Scientist: The target is a SnoaL-like domain-containing protein.

Target sequence: MSDQPTAEAPIDYDRLMQANLTQVFGEHDAEKRLAAITTLYAPDAVLNEPERTAKGHAEINDAVSELLATLPPDFAFRAQGPAMGHHGIGILRWGSGPRDGASVVDGMDIAHFQGGVIHSLTVFLIAKP

Starting minibinder: NNNDKDKKRYLGLLFLYDKKTDKLVDVKVGTTKKKTKKDAAKHFKKKLKLFPKYKVRLAVFQI

In silico complex, binder last:
Amino acid sequence: MSDQPTAEAPIDYDRLMQANLTQVFGEHDAEKRLAAITTLYAPDAVLNEPERTAKGHAEINDAVSELLATLPPDFAFRAQGPAMGHHGIGILRWGSGPRDGASVVDGMDIAHFQGGVIHSLTVFLIAKP
Amino acid sequence: NNNDKDKKRYLGLLFLYDKKTDKLVDVKVGTTKKKTKKDAAKHFKKKLKLFPKYKVRLAVFQI
């Protein structure tokens, strides 16, 4: 397909990456999460974690379910400022920890967008000193 | 030799729960270098003994 325009609609990196953080990684209901994934991710999108890659909506949903099952239900992921992005690449810094407490593990999401959806999300975990 | 090229870094989270209320009270965080996730988990499981007054759960992540 060769009909891509020379100017694309602006990607709202902050809205989309915040939505991913809250509606995917913060959503414990697997059915609701899958609906959000379908909206936010391309059908063949990949989620890259240090130990694994998940490809496609179902595998991504399962990977998030597994992650959330290892964490307490009141463990929250919170953005540390707005996402930034340009040229289809977005970056969001986040923290994680008890809802009422300080972040105990920080991280960074790097997303590649195409056509207004995520084609890849790469997650880095950042150990605090 | 502990500087083996196939060692990886792991983050260990120890979730400390109040035994009576089942509420999360604290999270202890550590890191270790081990060949496998199983070995890293074994390392962090030794630390569960440090918190006998709590119910403790462990999560391990490669970093």
């Amino acid at each position: 397909m060769s009909d891509q325009p020379t100017a694309e609609a602006p990607i709202d990196y902050d809205r989309l990456m915040q939505a991913n953080l809250t509606q995917v990684f913060g959503e414990h209901d697997a059915e609701k999460r899958l609906a959000a994934i379908t909206t936010l991710y391309a059908p063949d999108a990949v989620l890259n974690e240090p130990e694994r890659t998940a490809k496609g909506h179902a595998e991504i949903n399962d990977a998030v379910s597994e992650l959330l099952a290892t964490l307490p239900p009141d463990f929250a992921f919170r953005a540390q400022g707005p996402a930034m992005g340009h040229h289809g690449i977005g970056i969001l810094r986040w923290g994680s920890g008890p809802r009422d407490g300080a972040s105990v593990v920080d991280g960074m999401d790097i997303a590649h967008f195409q056509g207004g959806v995520i084609h890849s999300l790469t997650v880095f975990l950042i150990a605090k000193p | 030799n502990n500087n083996d090229k196939d060692k990886k870094r792991y983050l260990g989270l120890l979730f400390l729960y109040d035994k009576k209320t089942d509420k999360l009270v604290d999270v202890k965080v550590g890191t270790t270098k081990k060949k496998t996730k199983k070995d890293a988990a074994k390392h962090f499981k030794k630390k569960l003994k440090l918190f006998p007054k709590y119910k403790v759960r462990l999560a391990v992540f490669q970093i």

Colleague: The structures and outcomes here are all computed predictions, and none has been confirmed by experiment.

Scientist: What does Leu24Ile + Arg57Glu do to the binder?

Colleague: Predicted affinity decreases sharply. Leu24, in a loop, rests against target Pro72 and Pro98, while Arg57, in the third strand, grazes target Ala69. The candidate has no reliable pose, so either the altered branching or the reversed charge could be responsible.

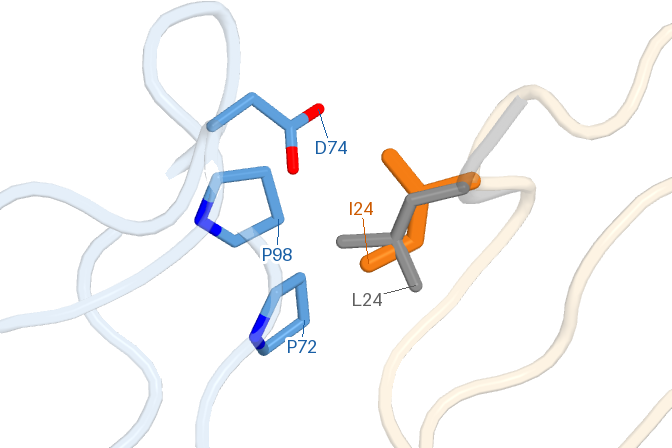
Leu24Ile overlaid on the earlier pose near Pro72 and Pro98, with the old side chain gray, the new one orange and target residues blue. Dashes in these pictures mark polar contacts in a single prediction; the text counts only contacts that most of the models share.

Scientist: And Phe15Val + Leu24Phe?

Colleague: Computed binding goes down. Phe15, in the first strand, lies against target Pro72 and Phe75. Valine shortens its reach, while phenylalanine adds bulk beside the target's prolines. With the placement now uncertain, neither edit can be singled out.

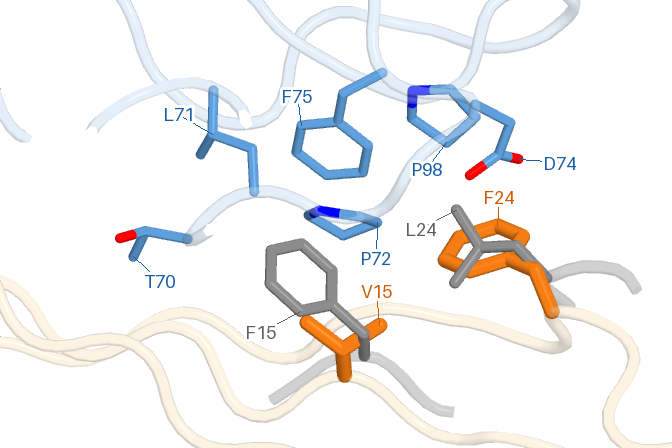
Phe15Val and Leu24Phe near target Pro72, Phe75 and Pro98.

Scientist: What about Phe15Leu alone?

Colleague: Predicted affinity decreases, and no dependable pose emerges. Leucine is still hydrophobic, so I infer that the rings of target Pro72 and Phe75 favor a broad, flat aromatic partner.

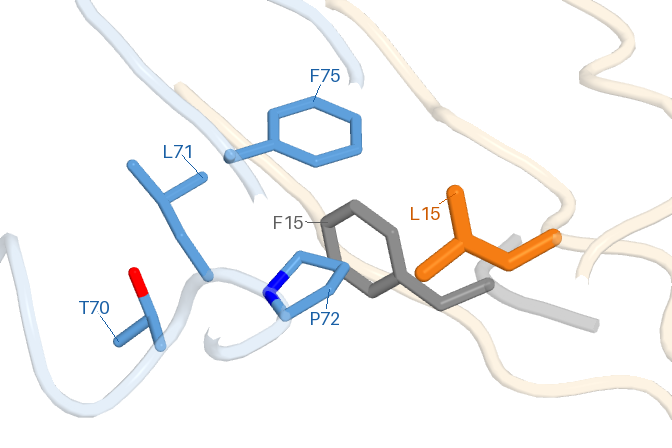
Phe15Leu near target Pro72 and Phe75.

Scientist: How does Asn3Asp + Gln62Glu fare?

Colleague: Computed binding drops, leaving the pose in doubt. Asn3, in a loop, has no lasting target contact. Gln62, in the third strand, sits against target Pro50 and Glu51 and makes a backbone hydrogen bond to the latter. A negative charge there might repel Glu51, though the edits aren't separated.

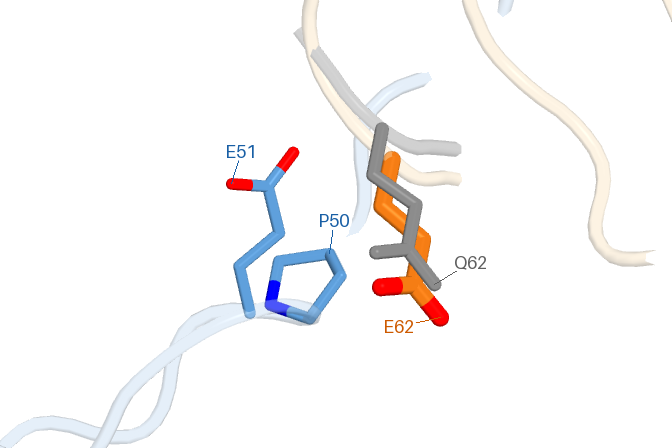
Gln62Glu beside target Pro50 and Glu51.

Scientist: Suppose it's Ala59Phe + Gln62Glu.

Colleague: Predicted affinity decreases steeply, without a trustworthy pose. Ala59, also in the third strand, only brushes target Thr70. This fares worse than the previous Gln62Glu candidate, suggesting that a large ring at 59 may add crowding.

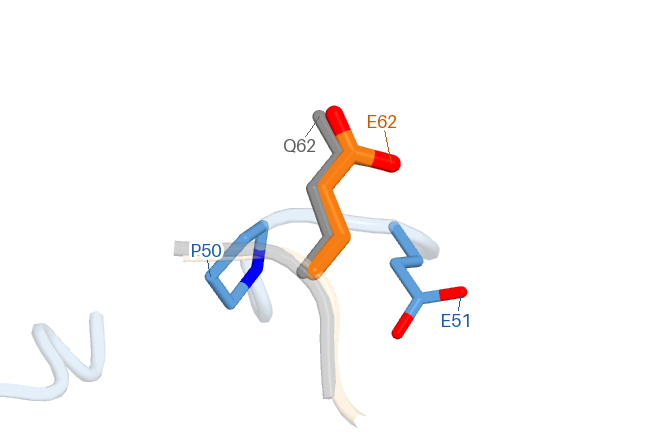
Gln62Glu overlaid on the earlier pose beside target Pro50 and Glu51.

Scientist: What happens with Leu13Asn?

Colleague: Computed binding goes far down, and the binder finds no convincing position. Leu13, in the first strand, presses against target Val105. Asparagine's amide prefers water or hydrogen-bond partners, so the likely cost is a lost hydrophobic contact.

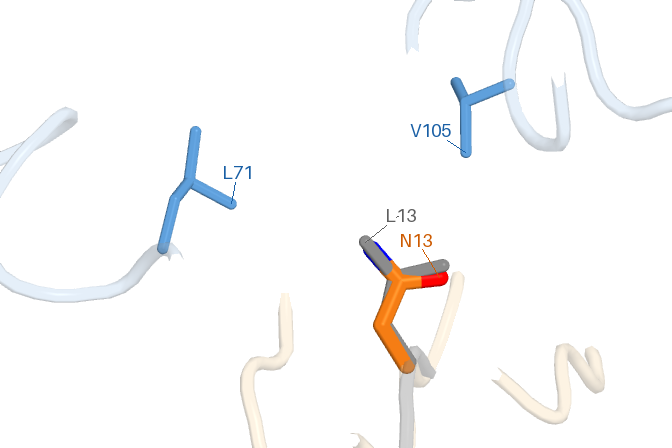
Leu13Asn overlaid on the earlier pose near target Leu71 and Val105.

Scientist: And Phe61Ile + Gln62Leu?

Colleague: There's a large decrease in predicted affinity. Phe61, in the third strand, nestles against target Leu67, Leu71 and Leu125. Isoleucine changes that fit, and leucine removes the polar amide beside target Glu51. No reliable pose shows which matters more.

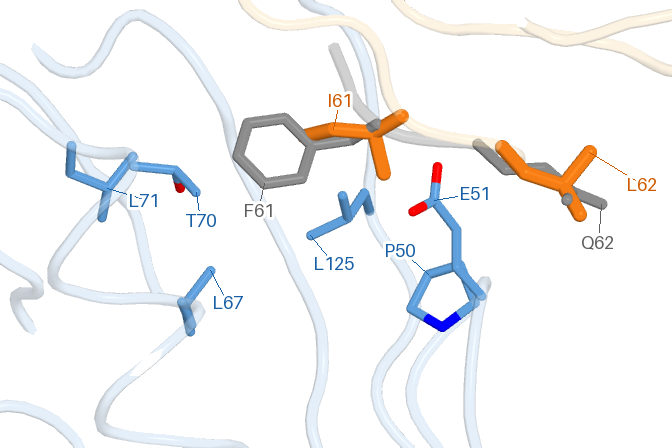
Phe61Ile and Gln62Leu near target Pro50, Glu51, Leu67, Leu71 and Leu125.

Scientist: What does Ile63Leu do?

Colleague: Predicted affinity increases, and this becomes the baseline. Both side chains, at the binder's C-terminus, lean on target Leu125, so the contacts don't explain the gain. Moving the branch farther from the backbone may allow a closer fit.

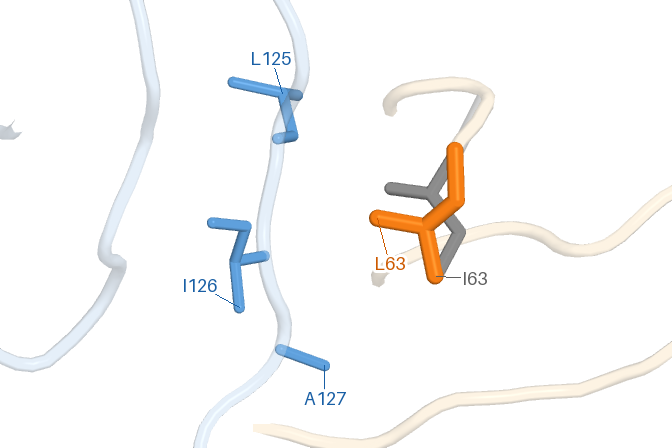
Ile63Leu near target Leu125 and Ala127.

Scientist: From there, how about Val27Ala + Phe61Val?

Colleague: Computed binding falls a long way, with no settled pose. Val27, in the second strand, meets target Phe75, Pro98 and Val104, and Phe61 covers the target's leucine cluster. Both edits remove hydrophobic surface, plausibly leaving gaps, but their shares are unknown.

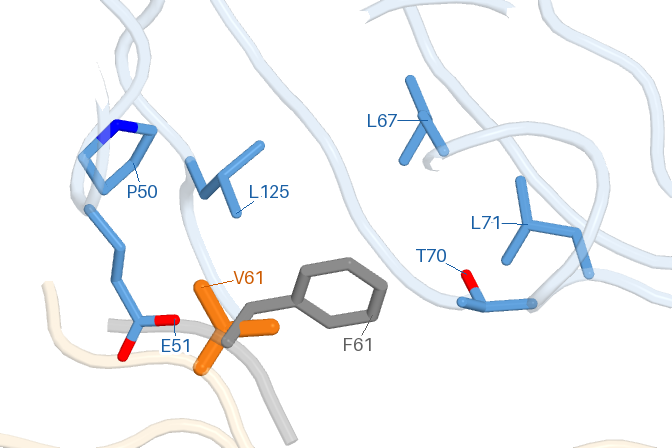
Phe61Val near target Leu67, Leu71 and Leu125.

Scientist: What comes of Leu24Val + Arg57Phe?

Colleague: Predicted affinity decreases. Val24 keeps target Pro98 but loses Pro72. In the baseline, Arg57 hydrogen-bonds to the backbone of target Ala69 and Thr70; Phe57 instead lies across Thr70, Leu71 and Pro72. In this combination, the new packing apparently doesn't repay what is lost.

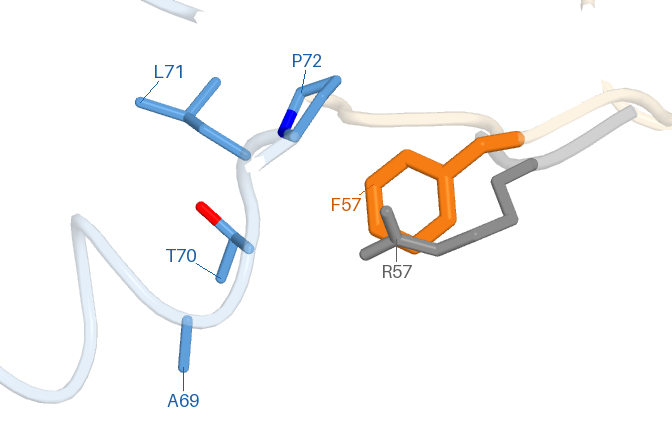
Arg57Phe near target Ala69, Thr70, Leu71 and Pro72.

Scientist: And Arg57Phe + Phe61Leu?

Colleague: Computed binding goes up, making this the baseline. Phe57 again trades hydrogen bonds for packing on target Thr70, Leu71 and Pro72, while Leu61 retains only target Leu125. Binder Gln62 exchanges its hydrogen bond to target Glu51 for one to the Pro50 backbone. Binder Phe15 loses a contact with target Leu71, and binder Leu24 leaves target Pro72. Perhaps the smaller residue at 61 lets the strand settle to suit Phe57, but neither edit is isolated.

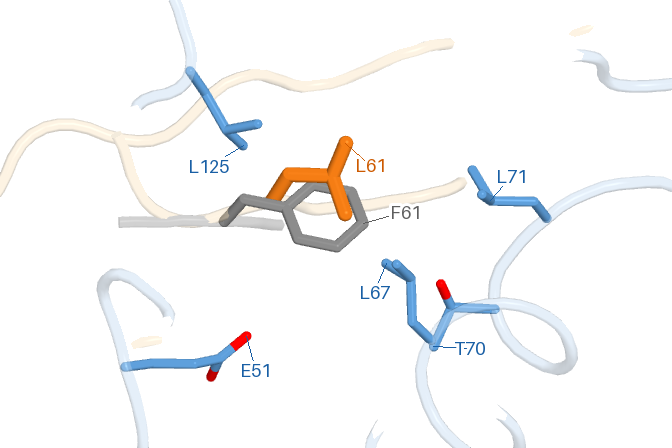
Phe61Leu near target Leu67, Leu71 and Leu125.

Scientist: What about Leu13Val?

Colleague: Predicted affinity goes down. Leu13 sits firmly on target Val105, whereas Val13 only skims Val104 and Val105. Binder Gln62 regains its backbone hydrogen bond to target Glu51, evidently without compensating. Taken with Leu13Asn, this suggests the position needs length as well as hydrophobicity.

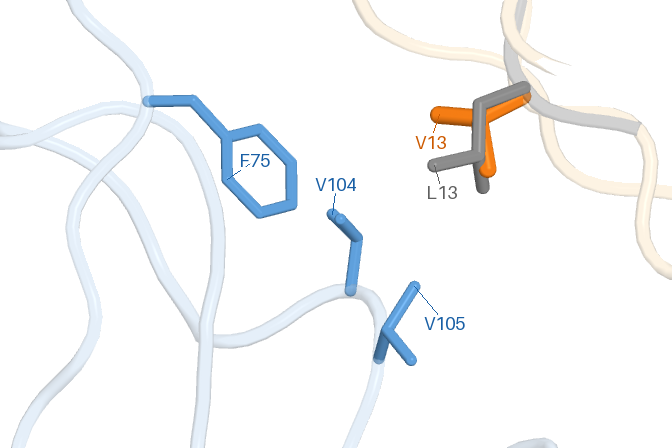
Leu13Val near target Val104 and Val105.

Scientist: How does Leu24Val + Val29Asn turn out?

Colleague: Predicted affinity increases, and both edits join the baseline. Val24 touches target Pro98 as Leu24 does. In the second strand, Val29 grazes target Val104, and Asn29 grazes target Lys128 instead. Binder Leu13 gains target Val104 and binder Phe15 gains target Pro98, so the benefit may come from neighbors packing better. Leu24Val also appears in an earlier, less favored pair, so its value may depend on context, or Asn29 may supply the gain.

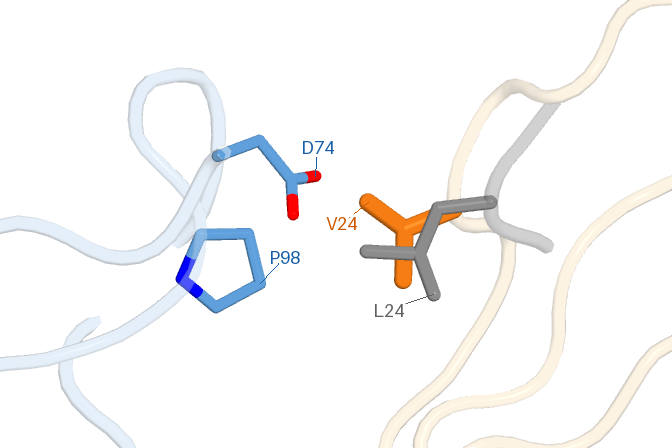
Leu24Val near target Asp74 and Pro98.

Scientist: And Tyr17Arg + Ala59His?

Colleague: Computed binding goes down heavily, and the pose is unresolved. Tyr17, in the first strand, both rests on and hydrogen-bonds to target Asp74. Arginine could pair with that acid in principle, but lacks the ring. Histidine might also crowd target Thr70 and Leu71, which Ala59 just reaches.

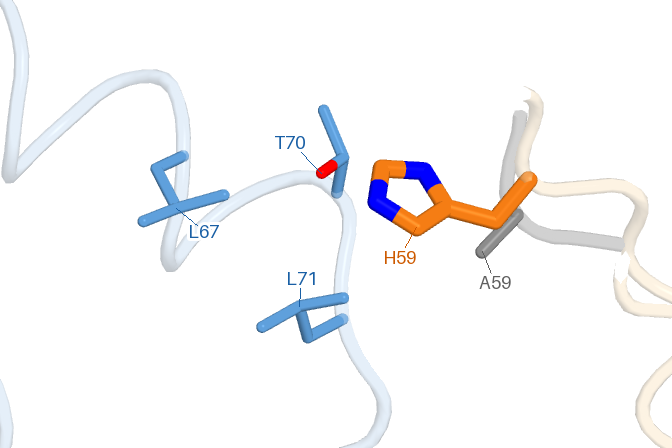
Ala59His near target Leu67, Thr70 and Leu71.

Scientist: What does Leu13Gln + Tyr17His give?

Colleague: A large drop in predicted affinity, with no credible placement. Glutamine brings a polar group to where Leu13 meets target Val104 and Val105, echoing Leu13Asn. Histidine is shorter than tyrosine and may miss target Asp74. Either could contribute.

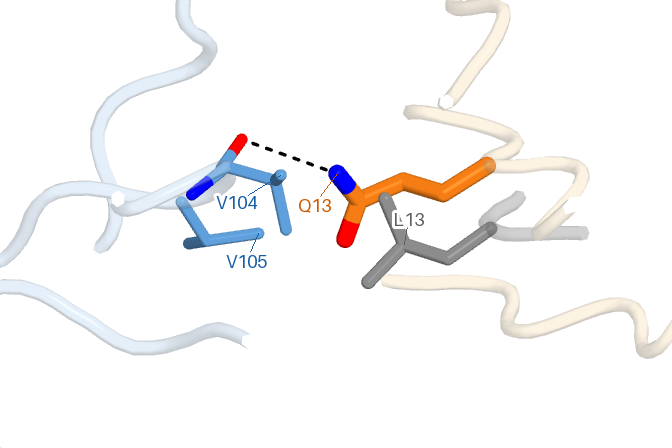
Leu13Gln near target Val104 and Val105.

Scientist: How about Leu11Phe + Phe15His?

Colleague: Predicted affinity decreases greatly. Leu11, in the first strand, leans on target Val105, and Phe15 now spans target Pro72, Phe75 and Pro98. A ring at 11 may be too bulky, or histidine too small and polar at 15. Without a dependable pose, both remain guesses.

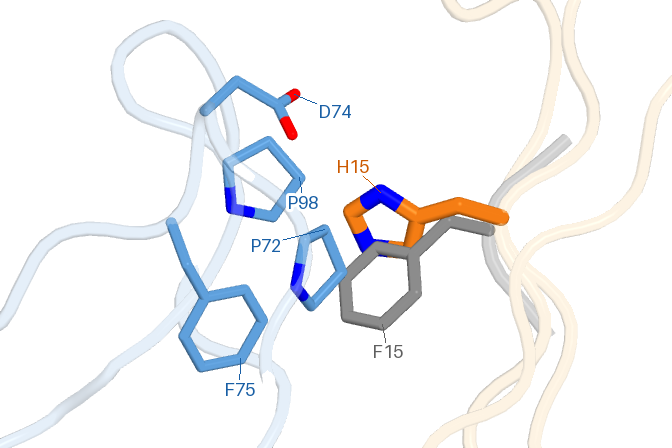
Phe15His near target Pro72, Phe75 and Pro98.

Scientist: And Phe57Lys + Leu61Phe?

Colleague: Computed binding goes down sharply. Lys57 makes no lasting contact where Phe57 covers target Thr70, Leu71 and Pro72. Phe61 adds target Leu67 to Leu125, and binder Val24 and Val27 pick up target Pro72 and Phe75, respectively. However, binder Leu13 loses target Val104 and Val105, and binder Phe15 loses target Pro98. The pair seems to shift the binder away from more valuable packing, and the baseline stands.

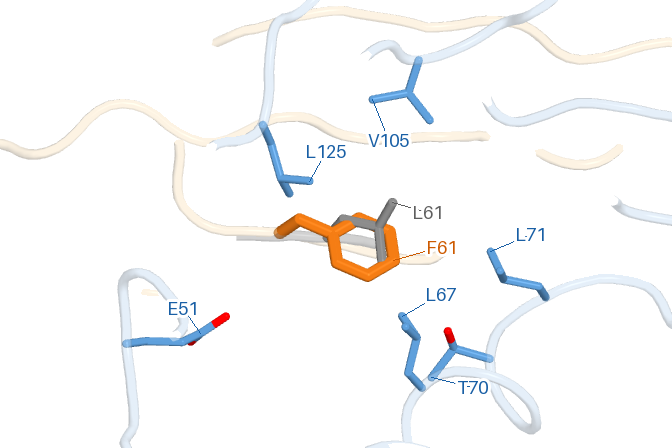
Leu61Phe near target Leu67 and Leu125.

Scientist: Which design comes out best overall?

Colleague: The one carrying Leu24Val + Val29Asn + Arg57Phe + Phe61Leu + Ile63Leu. Its predicted affinity is far above the start's, and its modelled interface is confident.

Final sequence: NNNDKDKKRYLGLLFLYDKKTDKVVDVKNGTTKKKTKKDAAKHFKKKLKLFPKYKVFLAVLQL

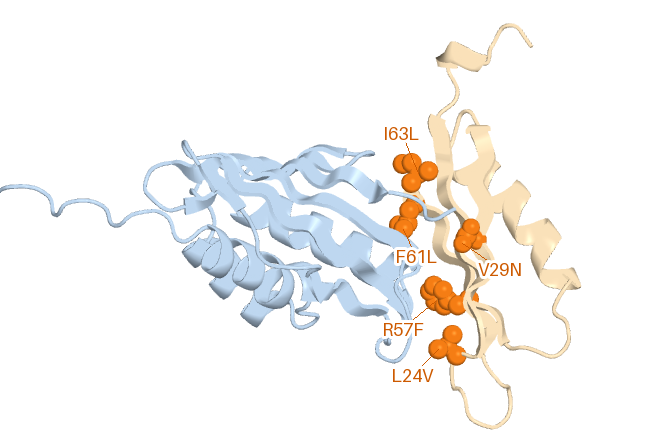
The whole final complex, with the target pale blue, the binder pale orange and side chains that differ from the start as orange spheres.

Scientist: So what does this target want from a binder?

Colleague: The predictions favor well-fitted hydrophobic side chains along the binder's strands. Single edits give the clearest evidence: leucine at 13 for target Val104 and Val105, phenylalanine at 15 for target Pro72, Phe75 and Pro98, and leucine at 63 for target Leu125 and Ala127. Phe57 on target Thr70, Leu71 and Pro72 is favored together with Leu61 on target Leu125, as is Val24 on target Pro98 together with Asn29. Binder Leu11 and Val27 complete the packing around target Val105 and Val104.

The favored design also keeps polar partners for the target's acids: Tyr17 for Asp74, Lys37 in the binder's helix for a salt bridge with Glu51, and neutral Gln62 beside Pro50 and Glu51. The predictions argue against shorter or polar residues at binder position 13 and against replacing Phe15. More tentatively, since these come only in pairs, avoid bulk at 11 or 59, an acid at 62, isoleucine or valine at 61, shrinking Val27 and replacing Tyr17.